The target was the U3 small nucleolar RNA-associated protein 6 N-terminal domain-containing protein of Aphanomyces astaci. The site was a largely helical surface, with hydrophobic side chains between a basic patch and an acidic one.

Target sequence: MADAVQYVMEKMIPELEDLQHLQIFTKDEVRQIVQKRRDFEYTMKRTPLRKVDCLRYIEYELNLDALRRQRKKRMGLTKLSLSDHSGMQRVHNIFDRALMKHRGDVDLWLQHIAFCKNTGSSKLLSKLFTK

The binder was a nanobody, numbered sequentially along its chain rather than by an antibody scheme.

Starting sequence: QVQLQESGGGLVQAGGSLRLSCAASGSSFGTRFMTWYRQAPGKQREWVATMLSEVVKVYASSVEGRFTLSRDNAKNTVYLQMNSLKPEDTAVYYCNLLDDDDEYWGQGTQVTVSS

Folding the sequences together gives this model.
């Protein structure tokens, strides 16, 4: 693998294909998502990694997941798929990486814990819809 | 330089409501993260709530379900709606703005909840 960002981007391919196959996002929209995520992932490699850059990436992913949920609902899609879980897992991963670089930031830890409680609720809902 | 001004504090009876405001001058909230903290006498400052995005807000467990964040970008102001107030909510409430390499604090607004 030529660099670490490319490795991370390649792991996103199944989610992106799922979103495009379900027609939740167009091919052009997926291309824009890839570009934004690549830019954020390069920022995550900076030394020193700033907390605000992590929060900007988190914000982007949360807004994207909100748009995905809105479109899925409007389209009447109810079946769970890979992309229903990927966005929140990515946000957790970004928090984890931020906390590794900001271990003494108690408030960032508390924010992550509060977010995990929200994701736990989403996880319970996902189990119900899997049937 | 960014300046933050809290307002909306006061004396209220238990079970009542208050809405705190934090207005920023010199910058907009569009690229910045606002957090509310509180500090009761003799205690350490406590995280209360953060707006992670326009649709996702996170709250301390002690206030979840009772406090609500909102933002008015046109007025460059963040609000903390505090409902079902309890005596233990008595504190000075501070807004905090995180932007790039800078962190800004307001002067605080006193909230007192009587039984």
């Amino acid at each position: 693998m030529a660099d670490a960002v490319q490795y991370v981007m390649e792991k996103m391919i199944p989610e992106l294909e799922d979103l495009q196959h379900l027609q939740i996002f167009t091919k052009d929209e997926v291309r824009q998502i890839v570009q934004k995520r690549r830019d954020f992932e390069y920022t995550m490699k900076r030394t020193p990694l700033r907390k605000v850059d992590c929060l900007r990436y988190i914000e982007y992913e949360l807004n994207l997941d909100a748009l995905r949920r809105q479109r899925k609902k409007r389209m009447g899609l109810t079946k769970l798929s890979l992309s229903d879980h990927s966005g929140m897992q990515r946000v957790h991963n970004i928090f984890d990486r931020a906390l590794m670089k900001h271990r003494g930031d108690v408030d960032l830890w508390l924010q992550h814990i509060a977010f995990c409680k929200n994701t736990g609720s989403s996880k319970l809902l996902s189990k119900l819809f899997t049937k | 330089q960014v300046q933050l001004q809290e307002s909306g504090g006061g004396l209220v009876q238990a079970g009542g409501s208050l809405r705190l405001s934090c207005a920023a001058s010199g910058s907009s909230f569009g690229t910045r993260f606002m957090t509310w903290y509180r500090q009761a006498p003799g205690k350490q400052r406590e995280w209360v709530a953060t707006m992670l995005s326009e649709v996702v807000k996170v709250y301390a467990s002690s206030v979840e379900g009772r406090f609500t964040l909102s933002r008015d970008n046109a007025k460059n102001t963040v609000y903390l709606q505090m409902n079902s107030l309890k005596p233990e909510d008595t504190a000075v409430y501070y807004c905090n703005l995180l932007d790039d390499d800078d962190e800004y604090w307001g002067q605080g607004t006193q909230v007192t909840v009587s039984s």

At the outset, its CDR3 aspartates paired with target R50 and R56, CDR1 lay against the helix carrying target E59, CDR2 covered target L62 and F115, and the framework met target D107. Every structure and outcome here was computed, with no binding experiment behind it.

## Mutant 1: E54->K

Binder E54, in CDR2, only grazed target N63. The predicted outcome of E54->K was a gain of affinity, and this mutant became the current lead. K54 rested against N63 and made a backbone hydrogen bond to it. Removing a negative charge near target E59 may also have helped.

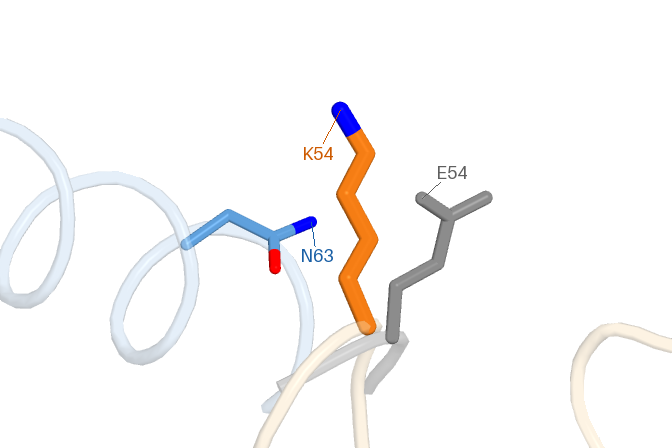
E54->K beside target N63, with the old side chain gray, the new one orange and target residues blue. Here and below, any dashes link polar atoms that lie close in one sampled model; the discussion ignores those that don't recur across predictions.

## Mutant 2: S53->T

Binder S53, in CDR2, sat against target E59 and L62. Versus the current lead, S53->T was predicted to bind far worse. No reliable complex emerged. Threonine's extra methyl group may have been awkward in this particular loop setting.

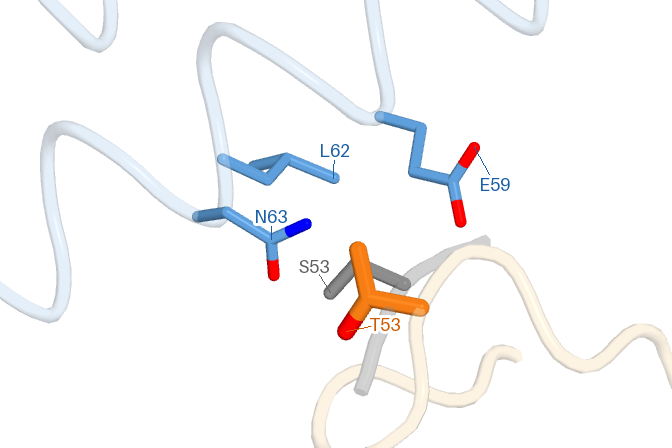
S53->T with target E59, L62 and N63.

## Mutant 3: F33->I and Y59->L

In CDR1, binder F33 spanned target V52, L55, R56 and E59, while Y59 in CDR2 brushed target A114. Modelled binding after both replacements was much weaker, and the nanobody's position became uncertain. Isoleucine probably could not cover as much helix as the ring did, although Y59->L may share the responsibility.

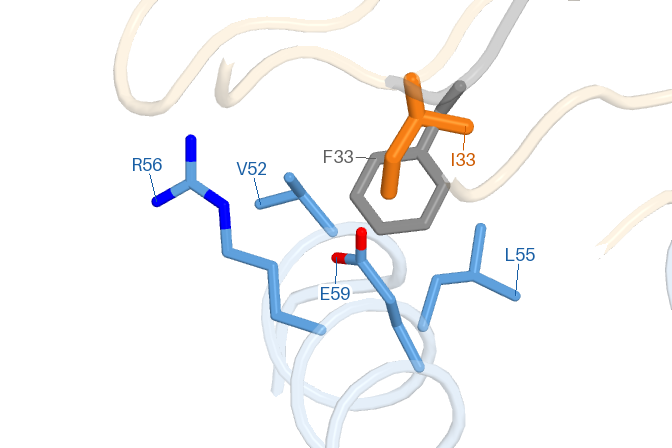
F33->I with target V52, L55, R56 and E59.

## Mutant 4: R32->K and K54->E

Binder R32, in CDR1, had no persistent partner at this stage, and K54 engaged target N63. One would expect this mutant to bind far more weakly than the current lead. It had no dependable placement. Restoring E54 undid the earlier gain, but the starting design had docked with that glutamate, so R32->K probably contributed too.

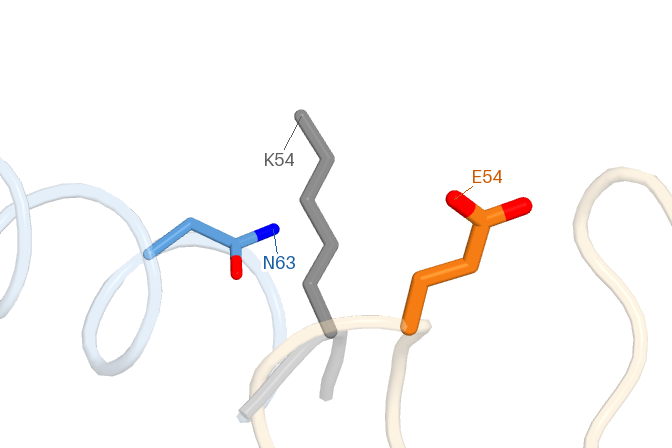
K54->E beside target N63.

## Mutant 5: F29->S and S53->T

Binder F29, in CDR1, made no lasting target contact, whereas S53 touched target E59 and L62. This mutant was predicted to associate more readily and became the current lead, with both replacements carried forward.

T53 kept serine's partners and S29 had none, while binder K54 lost target N63 and binder L52 lost target F95. These contacts did not explain the gain. Only F29->S separated this design from mutant 2, so it apparently helped the threonine fit, perhaps by altering how the loops settled.

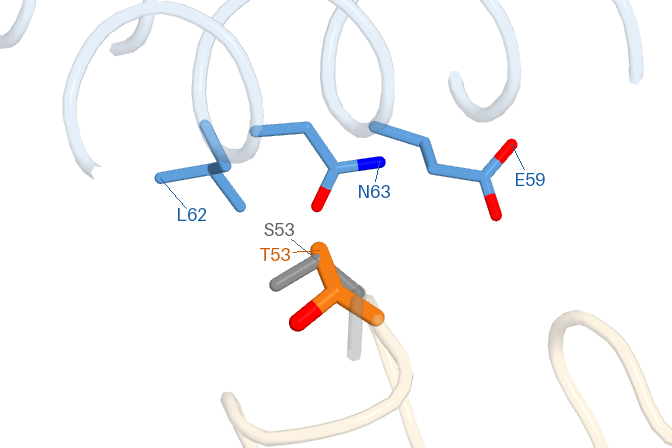
S53->T with target E59, L62 and N63.

## Mutant 6: V58->S

Binder V58, in CDR2, nestled against target Q111, A114 and F115. The V58->S mutant showed greatly reduced predicted binding, with no convincing docked arrangement. A small polar serine was probably a poor cover for the nonpolar surface of A114 and F115.

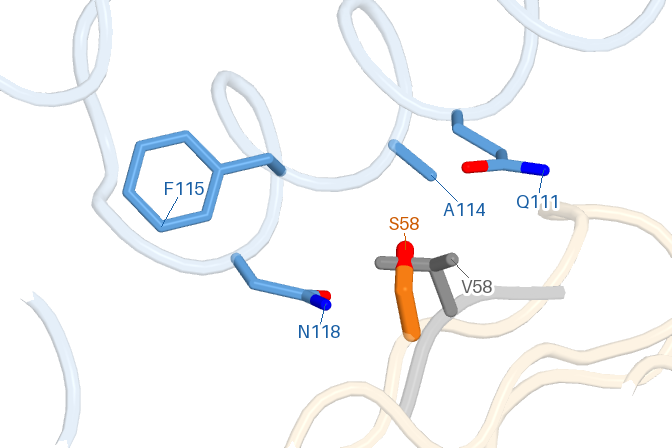
V58->S with target Q111, A114, F115 and N118.

## Mutant 7: S28->I and V56->Y

Binder S28, in CDR1, had no regular partner, and V56, in CDR2, bridged target L62 and F115. The predicted outcome was a large loss of affinity.

I28 stayed clear of the target. Y56 kept L62 but traded F115 for target M88 and hydrogen bonds to target D65 and R69. Binder T53 gained target N63, while binder Y37 and L98 lost close contact with target D107 and K51, respectively, suggesting that the whole nanobody had shifted.

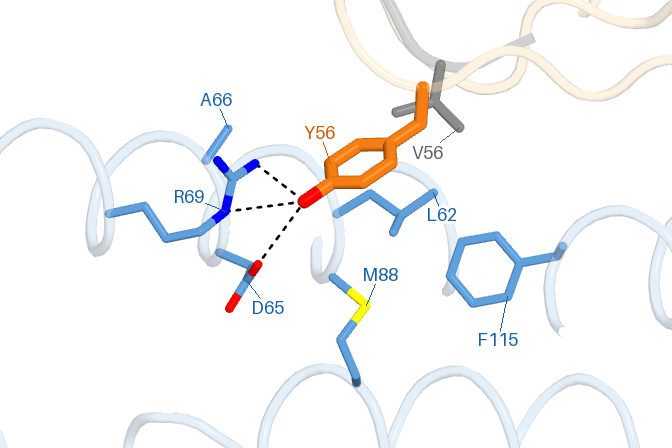
V56->Y with target L62, D65, A66, R69, M88 and F115.

## Mutant 8: V56->Y

Here only binder V56, lying against target L62 and F115, was replaced. Versus the current lead, the mutant was predicted to bind worse. Y56 retained both partners, reached target M88 and hydrogen-bonded to target R69, so added contacts did not guarantee a gain. The ring may have fitted poorly among these neighbours. The steeper decline in mutant 7 pointed to an additional cost from S28->I.

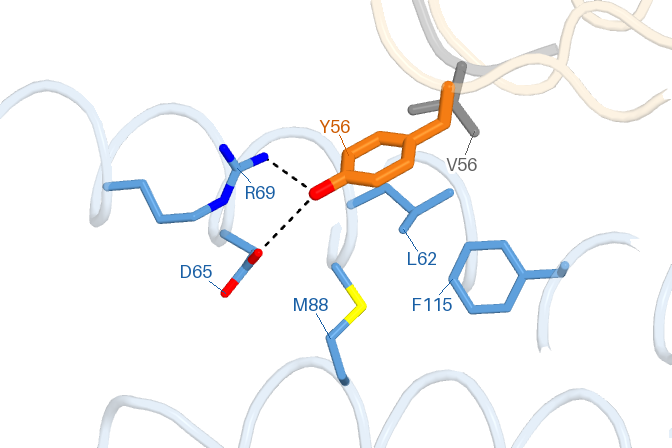
V56->Y with target L62, D65, R69, M88 and F115.

## Mutant 9: K57->R and L98->N

Binder K57, in CDR2, made a backbone hydrogen bond to target N118, and L98, in CDR3, leaned on target K51 and V52. Computed binding after the pair was much weaker, with no trustworthy complex. Arginine could in principle preserve a backbone bond, making the loss of leucine's hydrophobic contact the likelier, though unproven, cause.

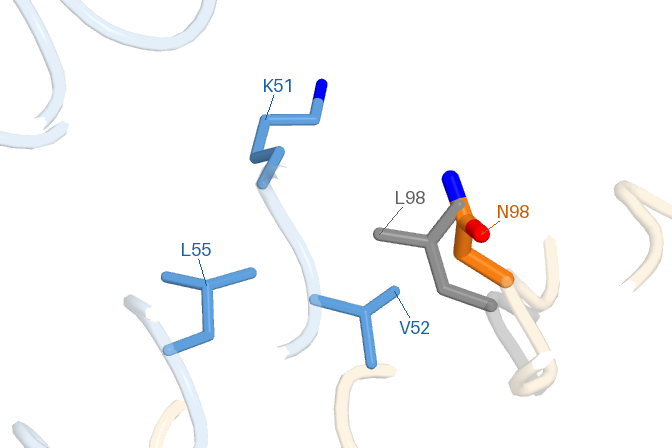
L98->N with target K51, V52 and L55.

## Mutant 10: V55->T and K57->A

In CDR2, binder V55 had no stable partner, while K57 made its backbone bond to target N118. One would expect this mutant to bind about as tightly as the current lead, which was kept. T55 remained free, A57 only skimmed N118, and binder V56 lost target L62. Neither the lysine nor its bond appeared essential.

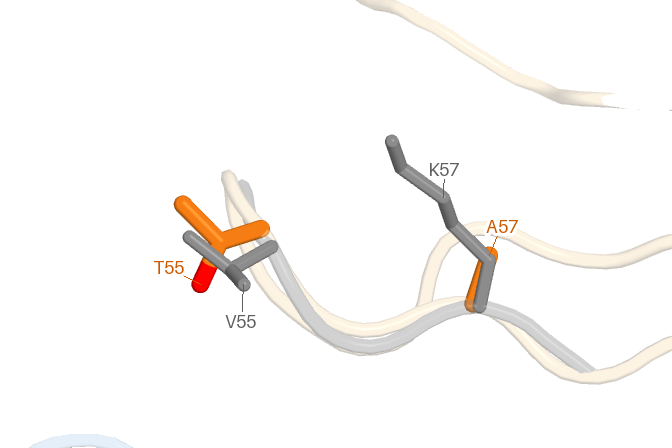
K57->A and V55->T, with no target residue near enough to draw.

## Mutant 11: T53->V, V58->R and Y59->V

Binder T53 contacted target E59 and L62, V58 covered target Q111, A114 and F115, and Y59 lightly met A114. The mutant was predicted to associate far less readily, and it could not be placed reliably. A long, charged arginine plausibly clashed with the nonpolar patch, but none of these replacements was tested alone.

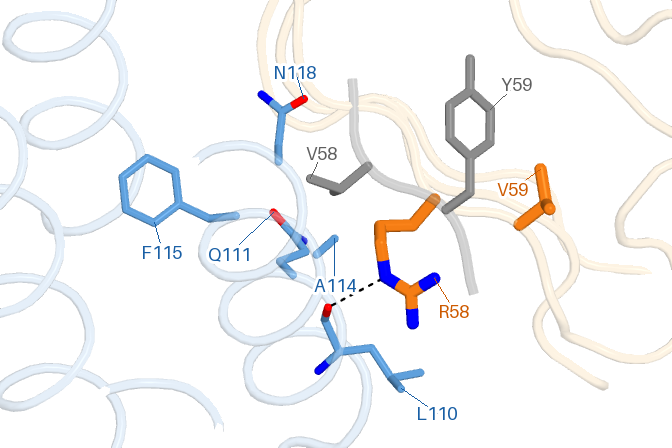
V58->R and Y59->V with target L110, Q111, A114, F115 and N118.

## Mutant 12: F33->Y, V58->L and D100->K

Binder F33 lay along target V52, L55, R56 and E59, and V58 against target Q111, A114 and F115. In CDR3, D100 formed salt bridges with target R50 and R56. The mutant showed sharply reduced binding in the prediction.

Y33 hydrogen-bonded to E59 but lost V52, L58 kept valine's partners, and K100 had only a backbone bond to R56. Binder L98 also lost target K51. Reversing the charge beside the arginines was a likely cause, though it was not isolated.

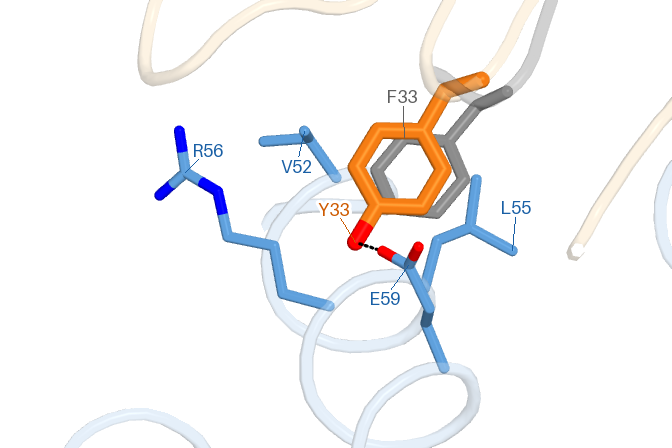
F33->Y with target V52, L55, R56 and E59.

## Mutant 13: K57->M and D102->G

Binder K57 bonded to target N118 through the backbone, and D102, in CDR3, had no consistent partner. The predicted outcome was essentially no change in affinity, and the current lead stayed.

M57 preserved the bond and G102 remained free. Binder D101 lost its salt bridge with target R50, while D100 gained a backbone bond to R50 but approached the like-charged target D53. These shifts may have roughly cancelled.

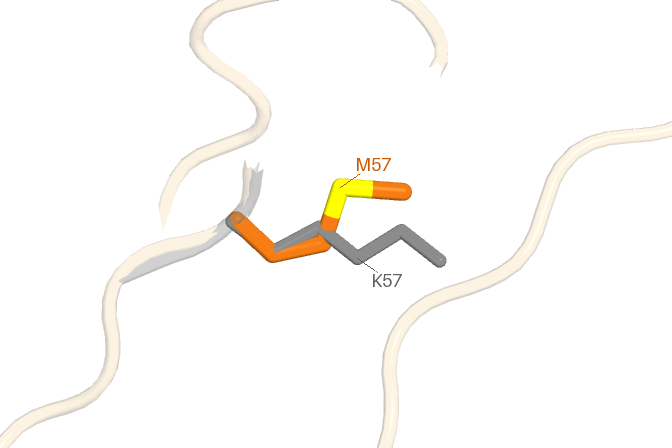
K57->M, with no target residue near enough to draw.

## Mutant 14: L52->F

Binder L52, in CDR2, rested on target L62. Versus the current lead, L52->F was predicted to bind far worse. F52 kept L62 and reached target F95, and binder T53 picked up target N63. However, binder V58 lost target Q111, and binder D100 lost its salt bridge with target R50. The larger ring probably levered other parts of the interface apart.

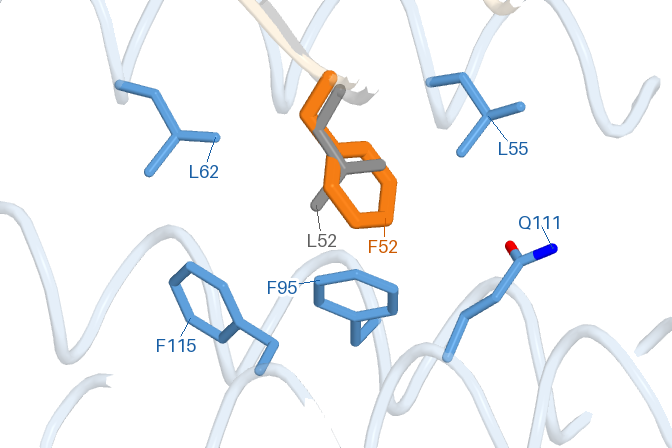
L52->F with target L55, L62, F95, Q111 and F115.

## Mutant 15: R32->Y and V56->Y

In the current lead, binder R32 formed a salt bridge with target E59, despite lying near the like-charged target R56. Binder V56 touched target L62 and F115. Predicted binding after these replacements was much weaker.

Y32 found no lasting partner, and Y56 repeated its contacts from mutant 8. Binder T31 and D99 gained a backbone bond and a salt bridge, respectively, to R56. Since V56->Y alone had cost less, losing the R32 salt bridge probably deepened the decline.

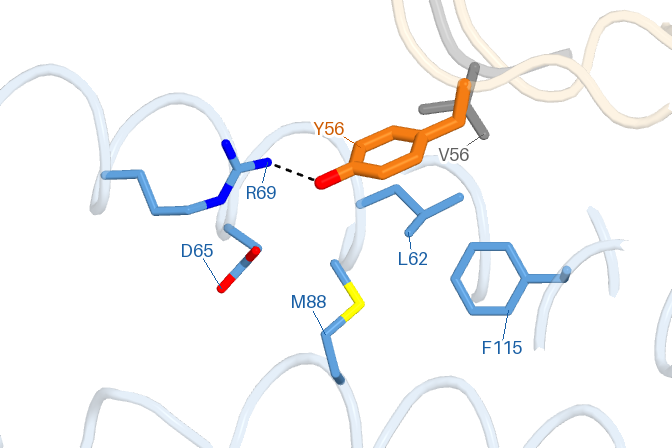
V56->Y with target L62, D65, R69, M88 and F115.

## Mutant 16: L52->I and Y59->A

Binder L52 contacted target L62, and Y59 just reached target A114. One would expect this mutant to bind far more weakly than the current lead. No credible complex was obtained. Isoleucine's branch near the backbone may have fitted badly, or Y59 may have supported the loop, since every mutant lacking it fared poorly, always alongside other replacements.

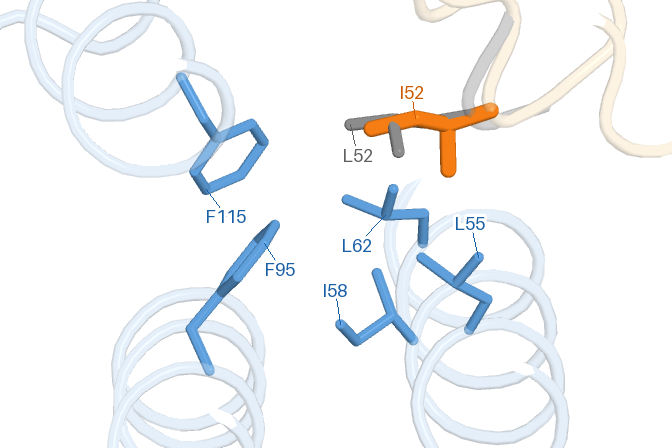
L52->I with target L55, I58, L62, F95 and F115.

## Mutant 17: V56->Y, K57->A and V58->I

Binder V56 touched target L62 and F115, K57 made its backbone bond to target N118, and V58 covered target Q111, A114 and F115. This mutant was predicted to associate more readily and became the current lead.

Y56 kept L62 and F115 but now hydrogen-bonded to N118 instead of target R69, while A57 only grazed N118. I58 held Q111 and F115 without A114, and binder T50 lost its hydrogen bond to Q111. Changing its neighbours apparently let the tyrosine adopt a more useful orientation, so the credit belonged to the combination.

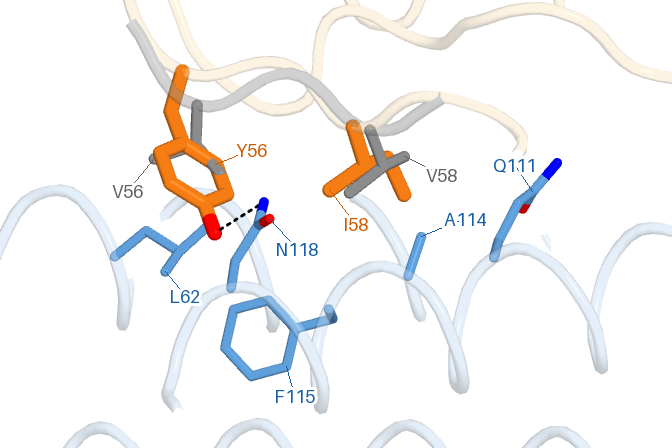
V58->I and V56->Y with target L62, Q111, A114, F115 and N118.

## What the predictions favored

The best design overall was mutant 17, carrying F29->S, S53->T, E54->K, V56->Y, K57->A and V58->I. It had a confidently modelled interface and was predicted to bind far better than the start.

Final sequence: QVQLQESGGGLVQAGGSLRLSCAASGSSSGTRFMTWYRQAPGKQREWVATMLTKVYAIYASSVEGRFTLSRDNAKNTVYLQMNSLKPEDTAVYYCNLLDDDDEYWGQGTQVTVSS

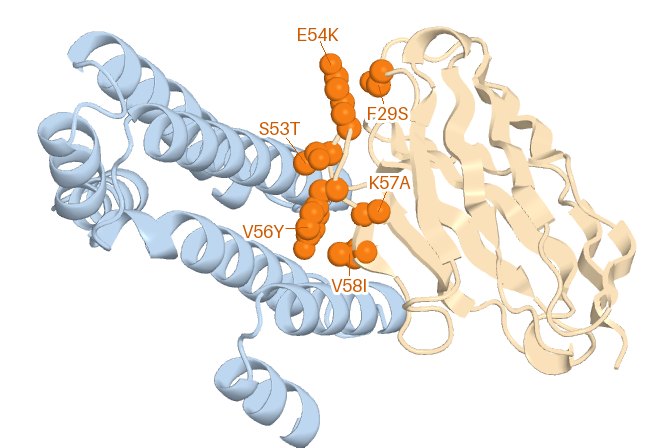
The whole final complex, with the target pale blue, the binder pale orange and side chains differing from the start as orange spheres.

The predictions favored well-fitted hydrophobic side chains at the centre of the site: binder F33 along target V52 and L55, L52 on target L62, valine or isoleucine at 58 against target F115, and L98 beside target V52. Framework Y37 and W47 covered the region around target D107, although neither was varied. Around this core, they favored complementary charge, with binder D100 facing target R50 and R56 and binder R32 facing target E59. Lysine was preferred to glutamate at binder position 54, while 57 tolerated alanine or methionine.

The clearest things to avoid were serine at binder position 58 and phenylalanine at 52. Lysine at 100, isoleucine at 28 and replacement of R32, F33, Y59 or L98 were also suspect, though tested only in combinations. Finally, some choices depended on context: T53 was favored only with S29, and Y56 only with A57 and I58.